Mutating an antibody Fv against a Y4mF family transcriptional regulator

The target was a Y4mF family transcriptional regulator from Paracoccaceae: MIVDTNMTASSITSVSTAEELGRAIRARRLALGLHQADVAMQSGVSAPTVSAIENGKETARIGLVLQICRDLGLQITLST

The starting antibody Fv was: VH: QVQLQESGPGLVKPSQTLSLTCSFSGFSVSSFGQNFGWIRQPSGKGLEWLAYIFPRDRKDYNPSLKSRLTISKDTSKNQVSLKITSVTAADTAVYFCARVFLFSFDYWGQGTLVTVSS VL: DIQMTQSTSSLSASVGDRVTITCRASQRISNGVAWYQQKPGKAVKLLIYYTSNLHSGVPSRFSGSGSGTDYTLTISSLQQEDFATYFCQQYGETPTTFGQGTKLEIK

Predicted starting complex, target first:
């Protein structure tokens, strides 16, 4: 799944930090017109958890981060 | 392969309770982030949404049918179920279960016909 | 409740044609609109979600657009396998509702 980092740039980008991934997640949510509460309901997490992930919480559980990405239709791809 | 399959009674008499199950292969209903819904289609008519089930047993029902609907998840049987009480001929339809994706439905079962007739 | 109206119940077209199918919402909604393909004997397929996003595995000849009350599905060059019934879903307002469908037939 390819990560989208903002509305005015390429829809394909690399992320290497929790902050970069969090910004990409927020940008995708906003592009879809969704509130954090909508994402929380779909993913089965709290709205504060969504907010923390979007703000780059480095200790966020990776399973929750990947679930939110999937629920927003973000593809994450590993490359070498 | 991810597959969904509805199972239902085929024929139900008026006033009875219609019970439907959705069985899954290729994944578990308890898997993180898996959400489900039910939709029906009366013969020659449009689709009508019935219910969503979300994580932590959160449920959302079509308001026009809410008093008669119950959606549930059975992790031990790997199934999602729908019950409709006090059925009438108006409940005759093909019933679909589906996986939810951003409140849309990305994988559907083939549907099962239920006829309400005396 | 939001009614989604597909004013054309049946549309005839030839292979290679550009086809546009429309849905109109009874009032303004957010862009939570999906498009589906339904064929006899086959599972319903999601084509487009949130107005314009192509679902995984769907051919690029399918596209979606719209805002407010008017939403469209476009097939840029119709293929033999595209003859089916197409319907929209709105999930911008609760309860989620569907259009009645547009049957795309061979001319």
């Amino acid at each position: 799944m390819i990560v989208d980092t903002n509305m005015t740039a390429s829809s394909i980008t690399s992320v290497s930090t929790a902050e970069e991934l969090g910004r990409a997640i927020r940008a995708r949510r906003l592009a879809l017109g969704l509130h954090q509460a909508d994402v929380a309901m779909q993913s089965g997490v709290s709205a504060p958890t969504v907010s923390a992930i979007e703000n780059g919480k480095e200790t966020a559980r990776i399973g929750l981060v990947l679930q939110i990405c999937r629920d927003l239709g973000l593809q994450i791809t590993l490359s070498t | 392969q991810v597959q969904l399959q509805e199972s239902g009674p085929g024929l139900v008499k008026p006033s009875q309770t219609l019970s439907l199950t959705c069985s899954f292969s290729g994944f578990s209903v308890s898997s993180f982030g898996q959400n489900f819904g039910w939709i029906r289609q009366p013969s020659g008519k449009g689709l009508e949404w019935l219910a969503y089930i979300f994580p932590r047993d959160r449920k959302d029902y079509n308001p026009s049918l809410k008093s008669r609907l119950t959606i549930s998840k059975d992790t031990s049987k790997n199934q999602v179920s729908l019950k409709i009480t006090s059925v009438t001929a108006a409940d005759t339809a093909v019933y679909f279960c589906a996986r939810v994706f951003l409140f849309s439905f990305d994988y559907w079962g083939q549907g099962t016909l239920v006829t309400v007739s005396s | 409740d939001i009614q989604m109206t597909q004013s054309t119940s049946s549309l005839s077209a030839s292979v290679g044609d550009r086809v546009t199918i429309t849905c109109r919402a009874s009032q303004r909604i957010s862009n939570g609109v999906a498009w589906y393909q339904q064929k006899p004997g086959k599972a319903v397929k999601l084509l487009i979600y949130y107005t314009s996003n192509l679902h995984s595995g769907v051919p690029s000849r399918f596209s979606g657009s719209g805002s407010g009350t008017d939403y469209t599905l476009t097939i840029s060059s119709l293929q033999q396998e595209d003859f089916a019934t197409y319907f929209c879903q709105q999930y911008g307002e609760t309860p989620t509702t569907f259009g009645q469908g547009t049957k795309l037939e061979i001319k």

The site centred on target residues R28 to V45, a stretch of helix and loop that mixes hydrophobic L32, L34, V39 and M41 with acidic D38 and polar Q42. Helical Q67, D71 and L72 and loop residues M7 and T8 completed it. Antibody residues are labelled heavy or light, and numbering is sequential along each chain. Binding was never measured; all structures and outcomes here were computed.

Trial 1, heavy N35->Y + heavy R58->F + light Y49->D, gave a poorer predicted binder than the start, which served as the reference, meaning the best design so far. Neither could be placed reliably on the target, so contacts offered no explanation.

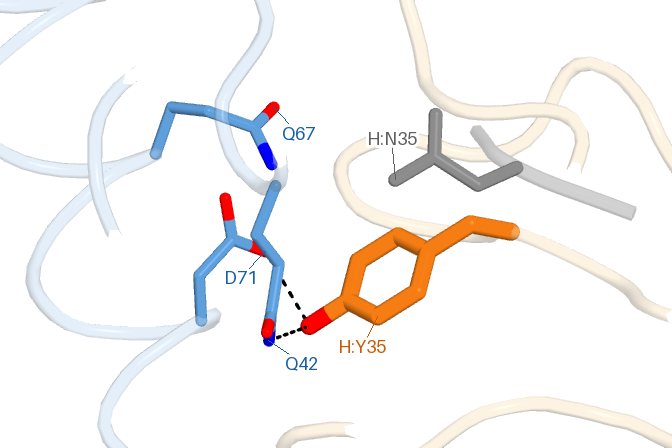
Heavy N35->Y is shown with the old side chain in gray, the new one in orange, and target Q42, Q67 and D71 in blue. Here and below, any dashes link polar atoms that lie close in one sampled model; the text counts only contacts that most of the models share.

In trial 2, heavy F54->H + heavy F103->S + light Y50->N underperformed in silico. Three aromatic side chains became smaller and more polar, and the binding mode remained uncertain.

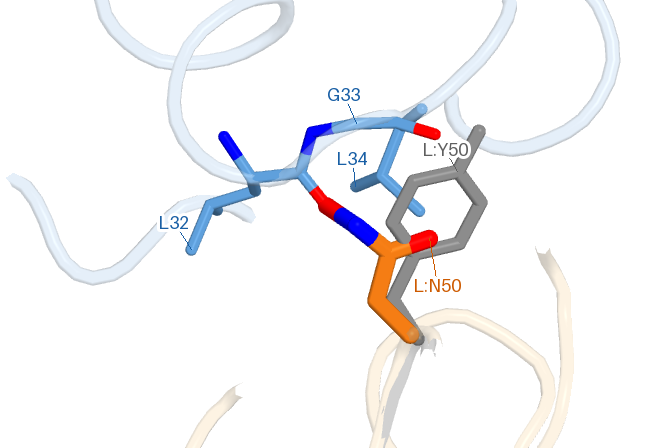
Light Y50->N appears with target L32, G33 and L34, the old binder laid onto the new pose.

Trial 3, heavy N35->T + heavy R58->W, was also a poorer predicted binder. With no trustworthy interface to inspect, the cause was unclear, and the start remained the reference.

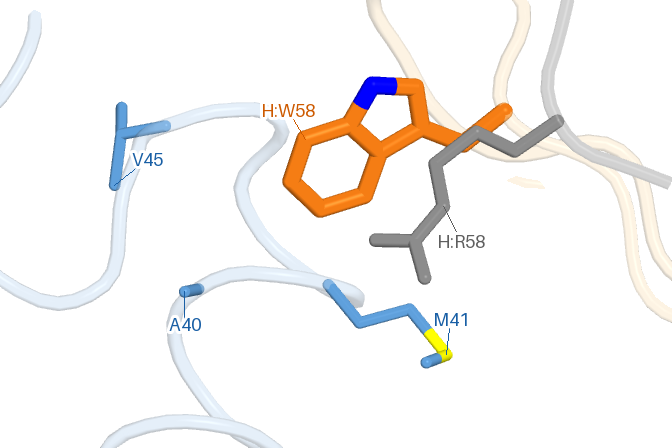
Heavy R58->W is drawn with target A40, M41 and V45.

Trial 4 combined heavy F101->W + heavy L102->F + light H55->Q and was a far better predicted binder, becoming the reference. A defined interface emerged. In CDR-H3, heavy F102 nestled against target L34, D38, V39, Q42, D71 and L72, and its backbone hydrogen-bonded to Q42. Heavy W101 lay against target D71 and bonded to its backbone, while light Q55 only grazed target T5 and N6. The larger rings probably filled this partly hydrophobic surface better, although none of the three mutations was tested alone.

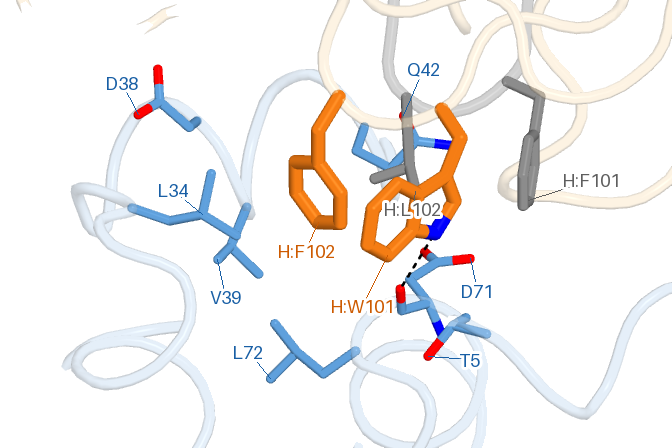
Heavy L102->F and heavy F101->W are shown with target residues including L34, V39, Q42, D71 and L72.

Trial 5, heavy R56->K + heavy F103->M + light Y50->W, underperformed the new reference in silico. Heavy F103 had rested on target D38 and M41, whereas methionine found no lasting contact. Light W50 reached target L34 and D38 but gave up the tyrosine's contacts with L32 and G33, including a hydrogen bond to the G33 backbone. Heavy F102 also lost target L72. Any of these losses may have mattered; heavy K56 simply brushed target G44 as arginine had.

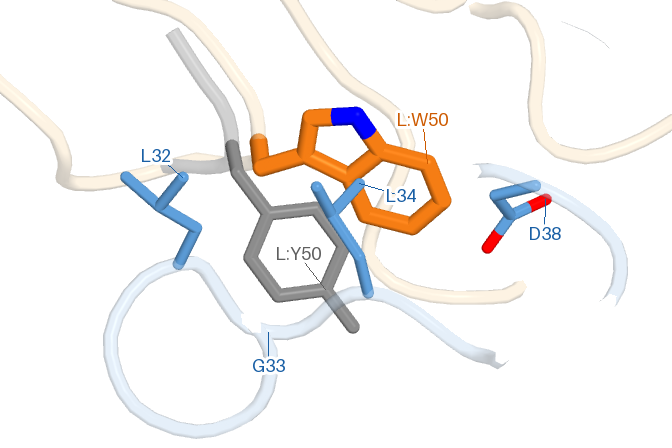
Light Y50->W appears with target L32, G33, L34 and D38.

Trial 6 made a single mutation, light G32->R, and produced a better predicted binder that was carried forward. Where the CDR-L1 glycine had made no stable contact, arginine formed a salt bridge with target D38 and a hydrogen bond to the G33 backbone. Its long, positive side chain suits both a carboxylate and a backbone carbonyl, which likely explained the gain. Heavy W101 meanwhile shifted its packing from target D71 to L32.

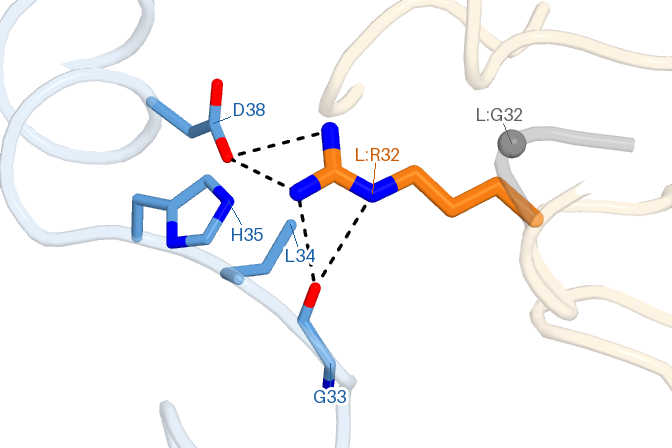
Light G32->R is drawn with target G33, L34, H35 and D38.

In trial 7, heavy S31->P + heavy F32->D + heavy R58->K left predicted binding about the same and was not kept. Heavy P31 stayed off the target, and heavy K58 preserved the contact with target M41. Heavy F32's packing and backbone bond with target Q67 vanished, as did bonds from heavy G33 and N35 to target Q42. The contacts did not reveal why this cost so little.

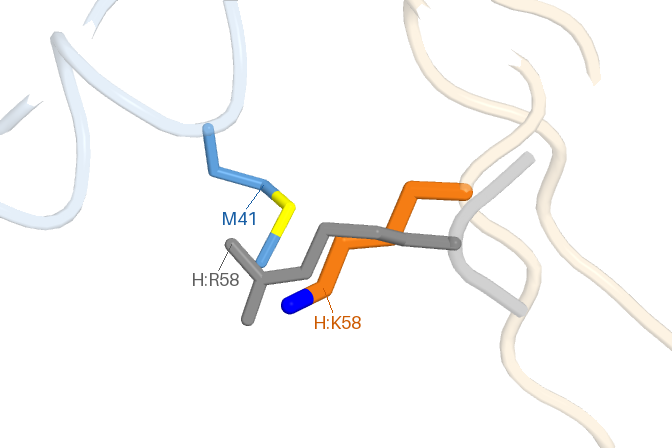
Heavy R58->K is shown with target M41.

Trial 8, heavy V29->S + heavy F32->D + heavy G33->H + heavy D60->S, outperformed the reference in silico and replaced it. Heavy D32 again let go of target Q67, but now its CDR-H1 neighbour, heavy H33, packed against that glutamine and hydrogen-bonded to it. Heavy S29 gained contact with target R70, while heavy S60 stayed clear. The new contacts may have outweighed the lost bonds from heavy G33 and N35 to target Q42, though no single mutation could be credited.

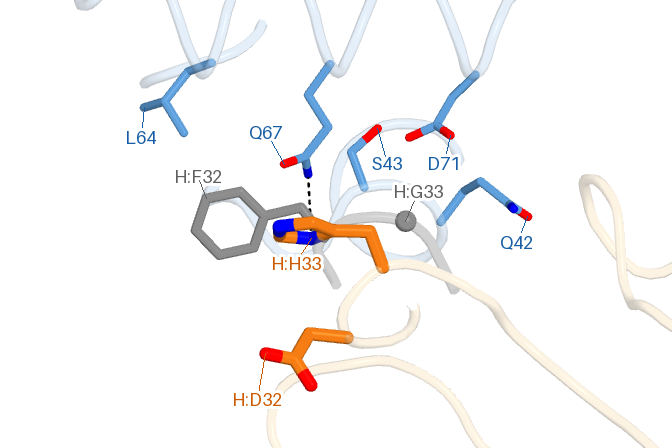
Heavy G33->H and heavy F32->D appear with target Q42, S43, L64, Q67 and D71.

With heavy F103->G alone, trial 9 yielded a poorer predicted binder. Removing the ring erased its packing against target D38 and M41, suggesting that this contact mattered. Glycine may also have loosened CDR-H3.

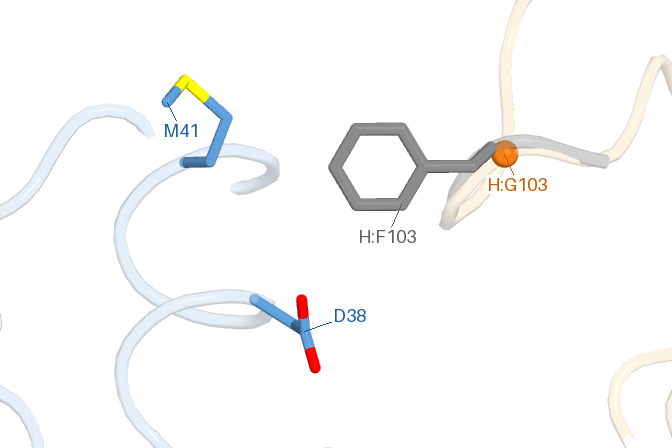
Heavy F103->G is drawn with target D38 and M41.

Trial 10, heavy F54->Y + heavy R56->T + heavy R58->L + light N53->T, was a far poorer predicted binder. The antibody shifted on the target, and light T53 lost faint contacts with target T8, A31 and L32. Yet heavy Y54 and L58 still met target M41, heavy T56 settled against G44, and heavy N35 regained its bond to Q42, so the contacts hardly explained so large a drop. Removing two positive charges from CDR-H2 was one possible cause.

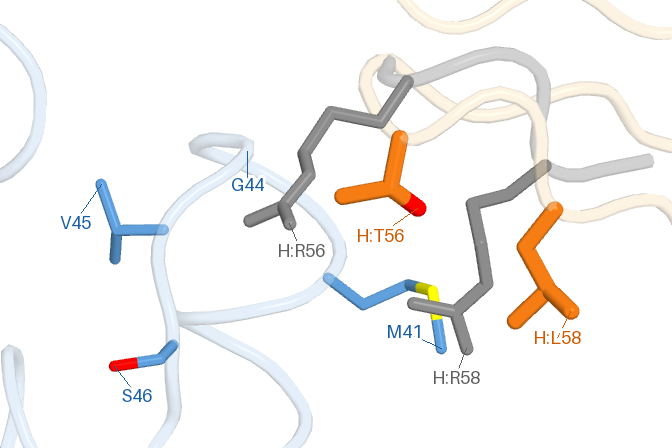
Heavy R58->L and heavy R56->T are shown with target M41, G44, V45 and S46.

In trial 11, heavy H33->Q + heavy R58->K roughly matched the reference in silico and was set aside. Glutamine reproduced histidine's packing and hydrogen bond with target Q67, and lysine lay against target M41 as arginine had. Each replacement seemed able to do the same job.

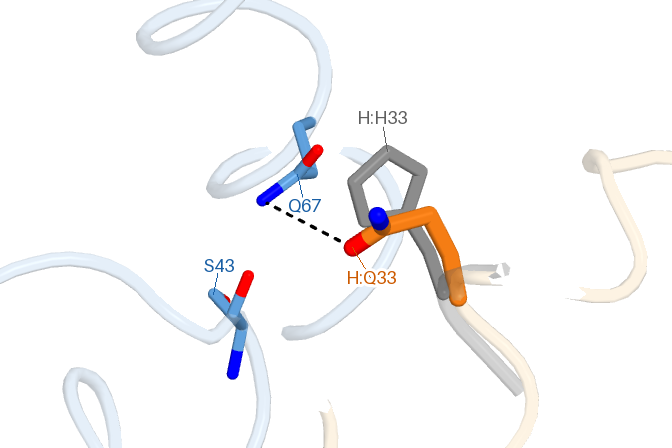
Heavy H33->Q appears with target S43 and Q67.

Trial 12, heavy S31->P + heavy D57->N, made little difference to predicted binding, and the reference stood. Neither position engaged the target consistently before or after.

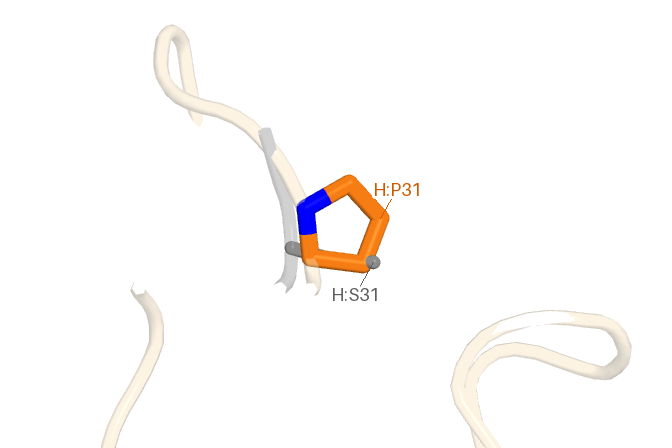
Heavy S31->P is shown with no target residue close enough to draw.

Trial 13, heavy F103->L + light Y49->N + light L54->N, underperformed in silico. Heavy L103 only skimmed target M41 and Q42, where phenylalanine had covered D38 and M41. Light Y49, a framework residue, had leaned on target L32, and light L54 had brushed T8; the asparagines kept neither contact. Losing two aromatic surfaces was a plausible cause.

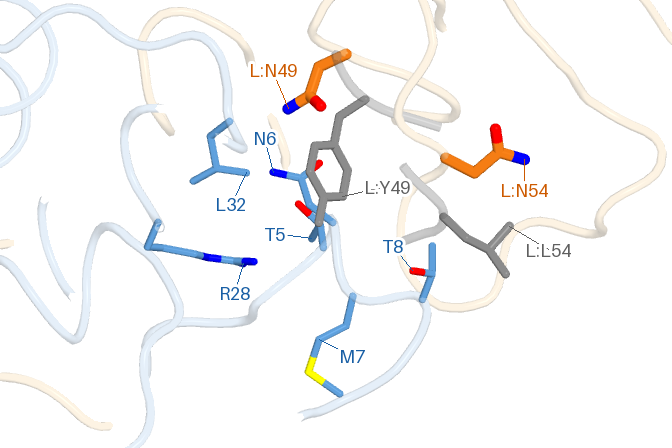
Light Y49->N and light L54->N are drawn with target residues including T8, R28 and L32.

Trial 14 brought heavy P55->A + heavy W101->H + heavy F102->L and gave a poorer predicted binder. Heavy L102 kept target L34 and Q42 but no longer reached D38, V39, D71 or L72. Heavy H101 retained the bond to the target D71 backbone but packed there instead of on L32, and heavy A55 had less contact with target G44. The antibody moved, bringing light R32 against target L34 and breaking heavy V100's backbone bond to Q42. The smaller side chains apparently filled the site less well.

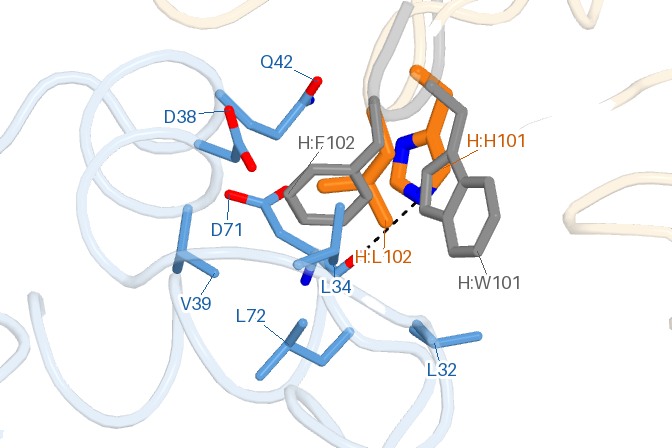
Heavy F102->L and heavy W101->H appear with target L32, L34, D38, V39, Q42, D71 and L72.

Trial 15 tested heavy P55->A alone, which came out about level in silico and was not kept. Contact with target G44 again faded without evident cost, pointing to the CDR-H3 pair as the likelier problem in trial 14.

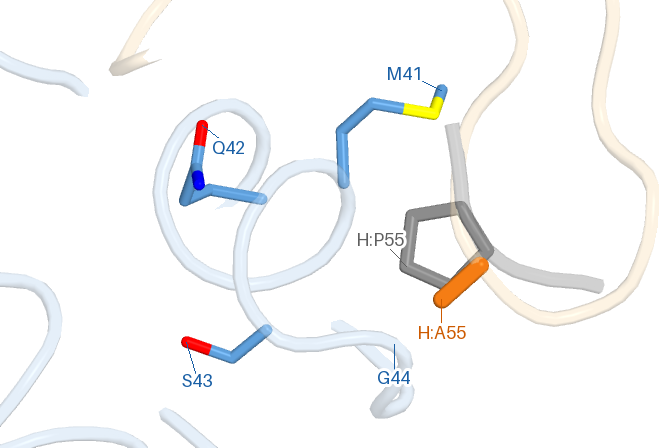
Heavy P55->A is shown with target M41, Q42, S43 and G44.

In trial 16, heavy S104->T + light V33->L made a better predicted binder and became the reference. Neither position held a target contact before or after, so contacts did not explain the gain. The slightly larger side chains may have steadied their neighbours, heavy F103 and light R32.

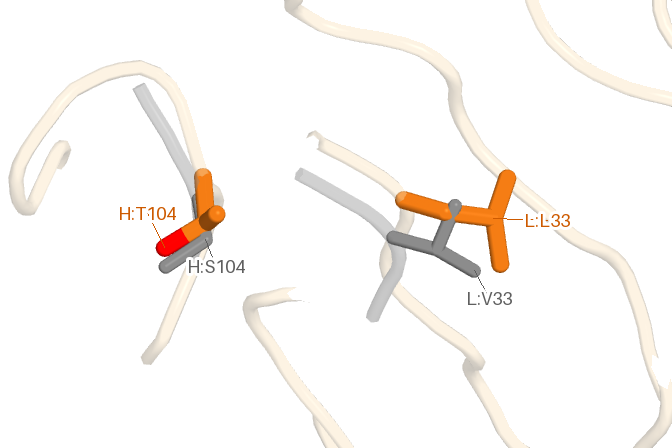
Heavy S104->T and light V33->L appear with no target residue near enough to draw.

Trial 17, heavy Q34->L, left predicted binding essentially unchanged and was not adopted. Neither side chain made lasting contact with the target from this CDR-H1 position.

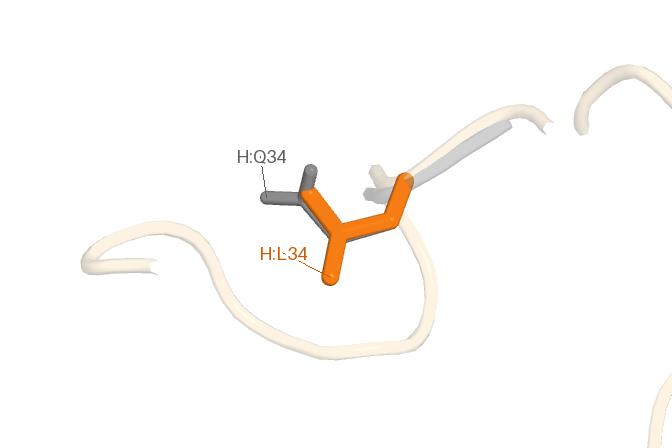
Heavy Q34->L is shown with no target residue within drawing range.

The best design came from trial 16 and carried the mutations of trials 4, 6, 8 and 16. It was a far better predicted binder than the start, with a confidently modelled interface: VH: QVQLQESGPGLVKPSQTLSLTCSFSGFSSSSDHQNFGWIRQPSGKGLEWLAYIFPRDRKSYNPSLKSRLTISKDTSKNQVSLKITSVTAADTAVYFCARVWFFTFDYWGQGTLVTVSS VL: DIQMTQSTSSLSASVGDRVTITCRASQRISNRLAWYQQKPGKAVKLLIYYTSNLQSGVPSRFSGSGSGTDYTLTISSLQQEDFATYFCQQYGETPTTFGQGTKLEIK

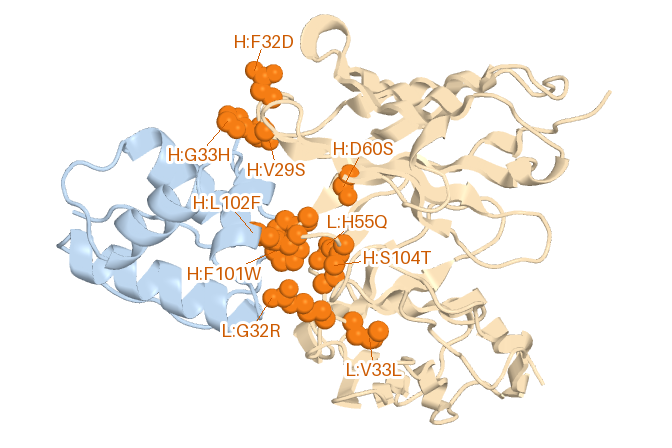
The whole final complex shows the target in pale blue, the binder in pale orange, and side chains that differ from the start as orange spheres.

The predictions favored an aromatic CDR-H3 at the core: heavy W101 spanning target L32 and the D71 backbone, heavy F102 on the patch around target L34, V39 and L72, and heavy F103 against target D38. The backbones of heavy V100 and F102 bonded to target Q42, as did heavy N35. Around that core, they favored positive light R32 for target D38, G33 and H35, aromatic light Y49 and Y50 over target L32, and a hydrogen-bonding histidine or glutamine at heavy 33 for target Q67. In CDR-H2, heavy F54 and a long basic residue at heavy 58 covered target M41, while heavy R56 bonded to the target G44 backbone.

The clearest thing to avoid was losing the ring at heavy 103, since every design without it underperformed in silico. On the weaker evidence of combined mutations, the predictions also disfavored shrinking heavy 101 and 102, replacing light Y49 or Y50, and stripping the positive charges from CDR-H2.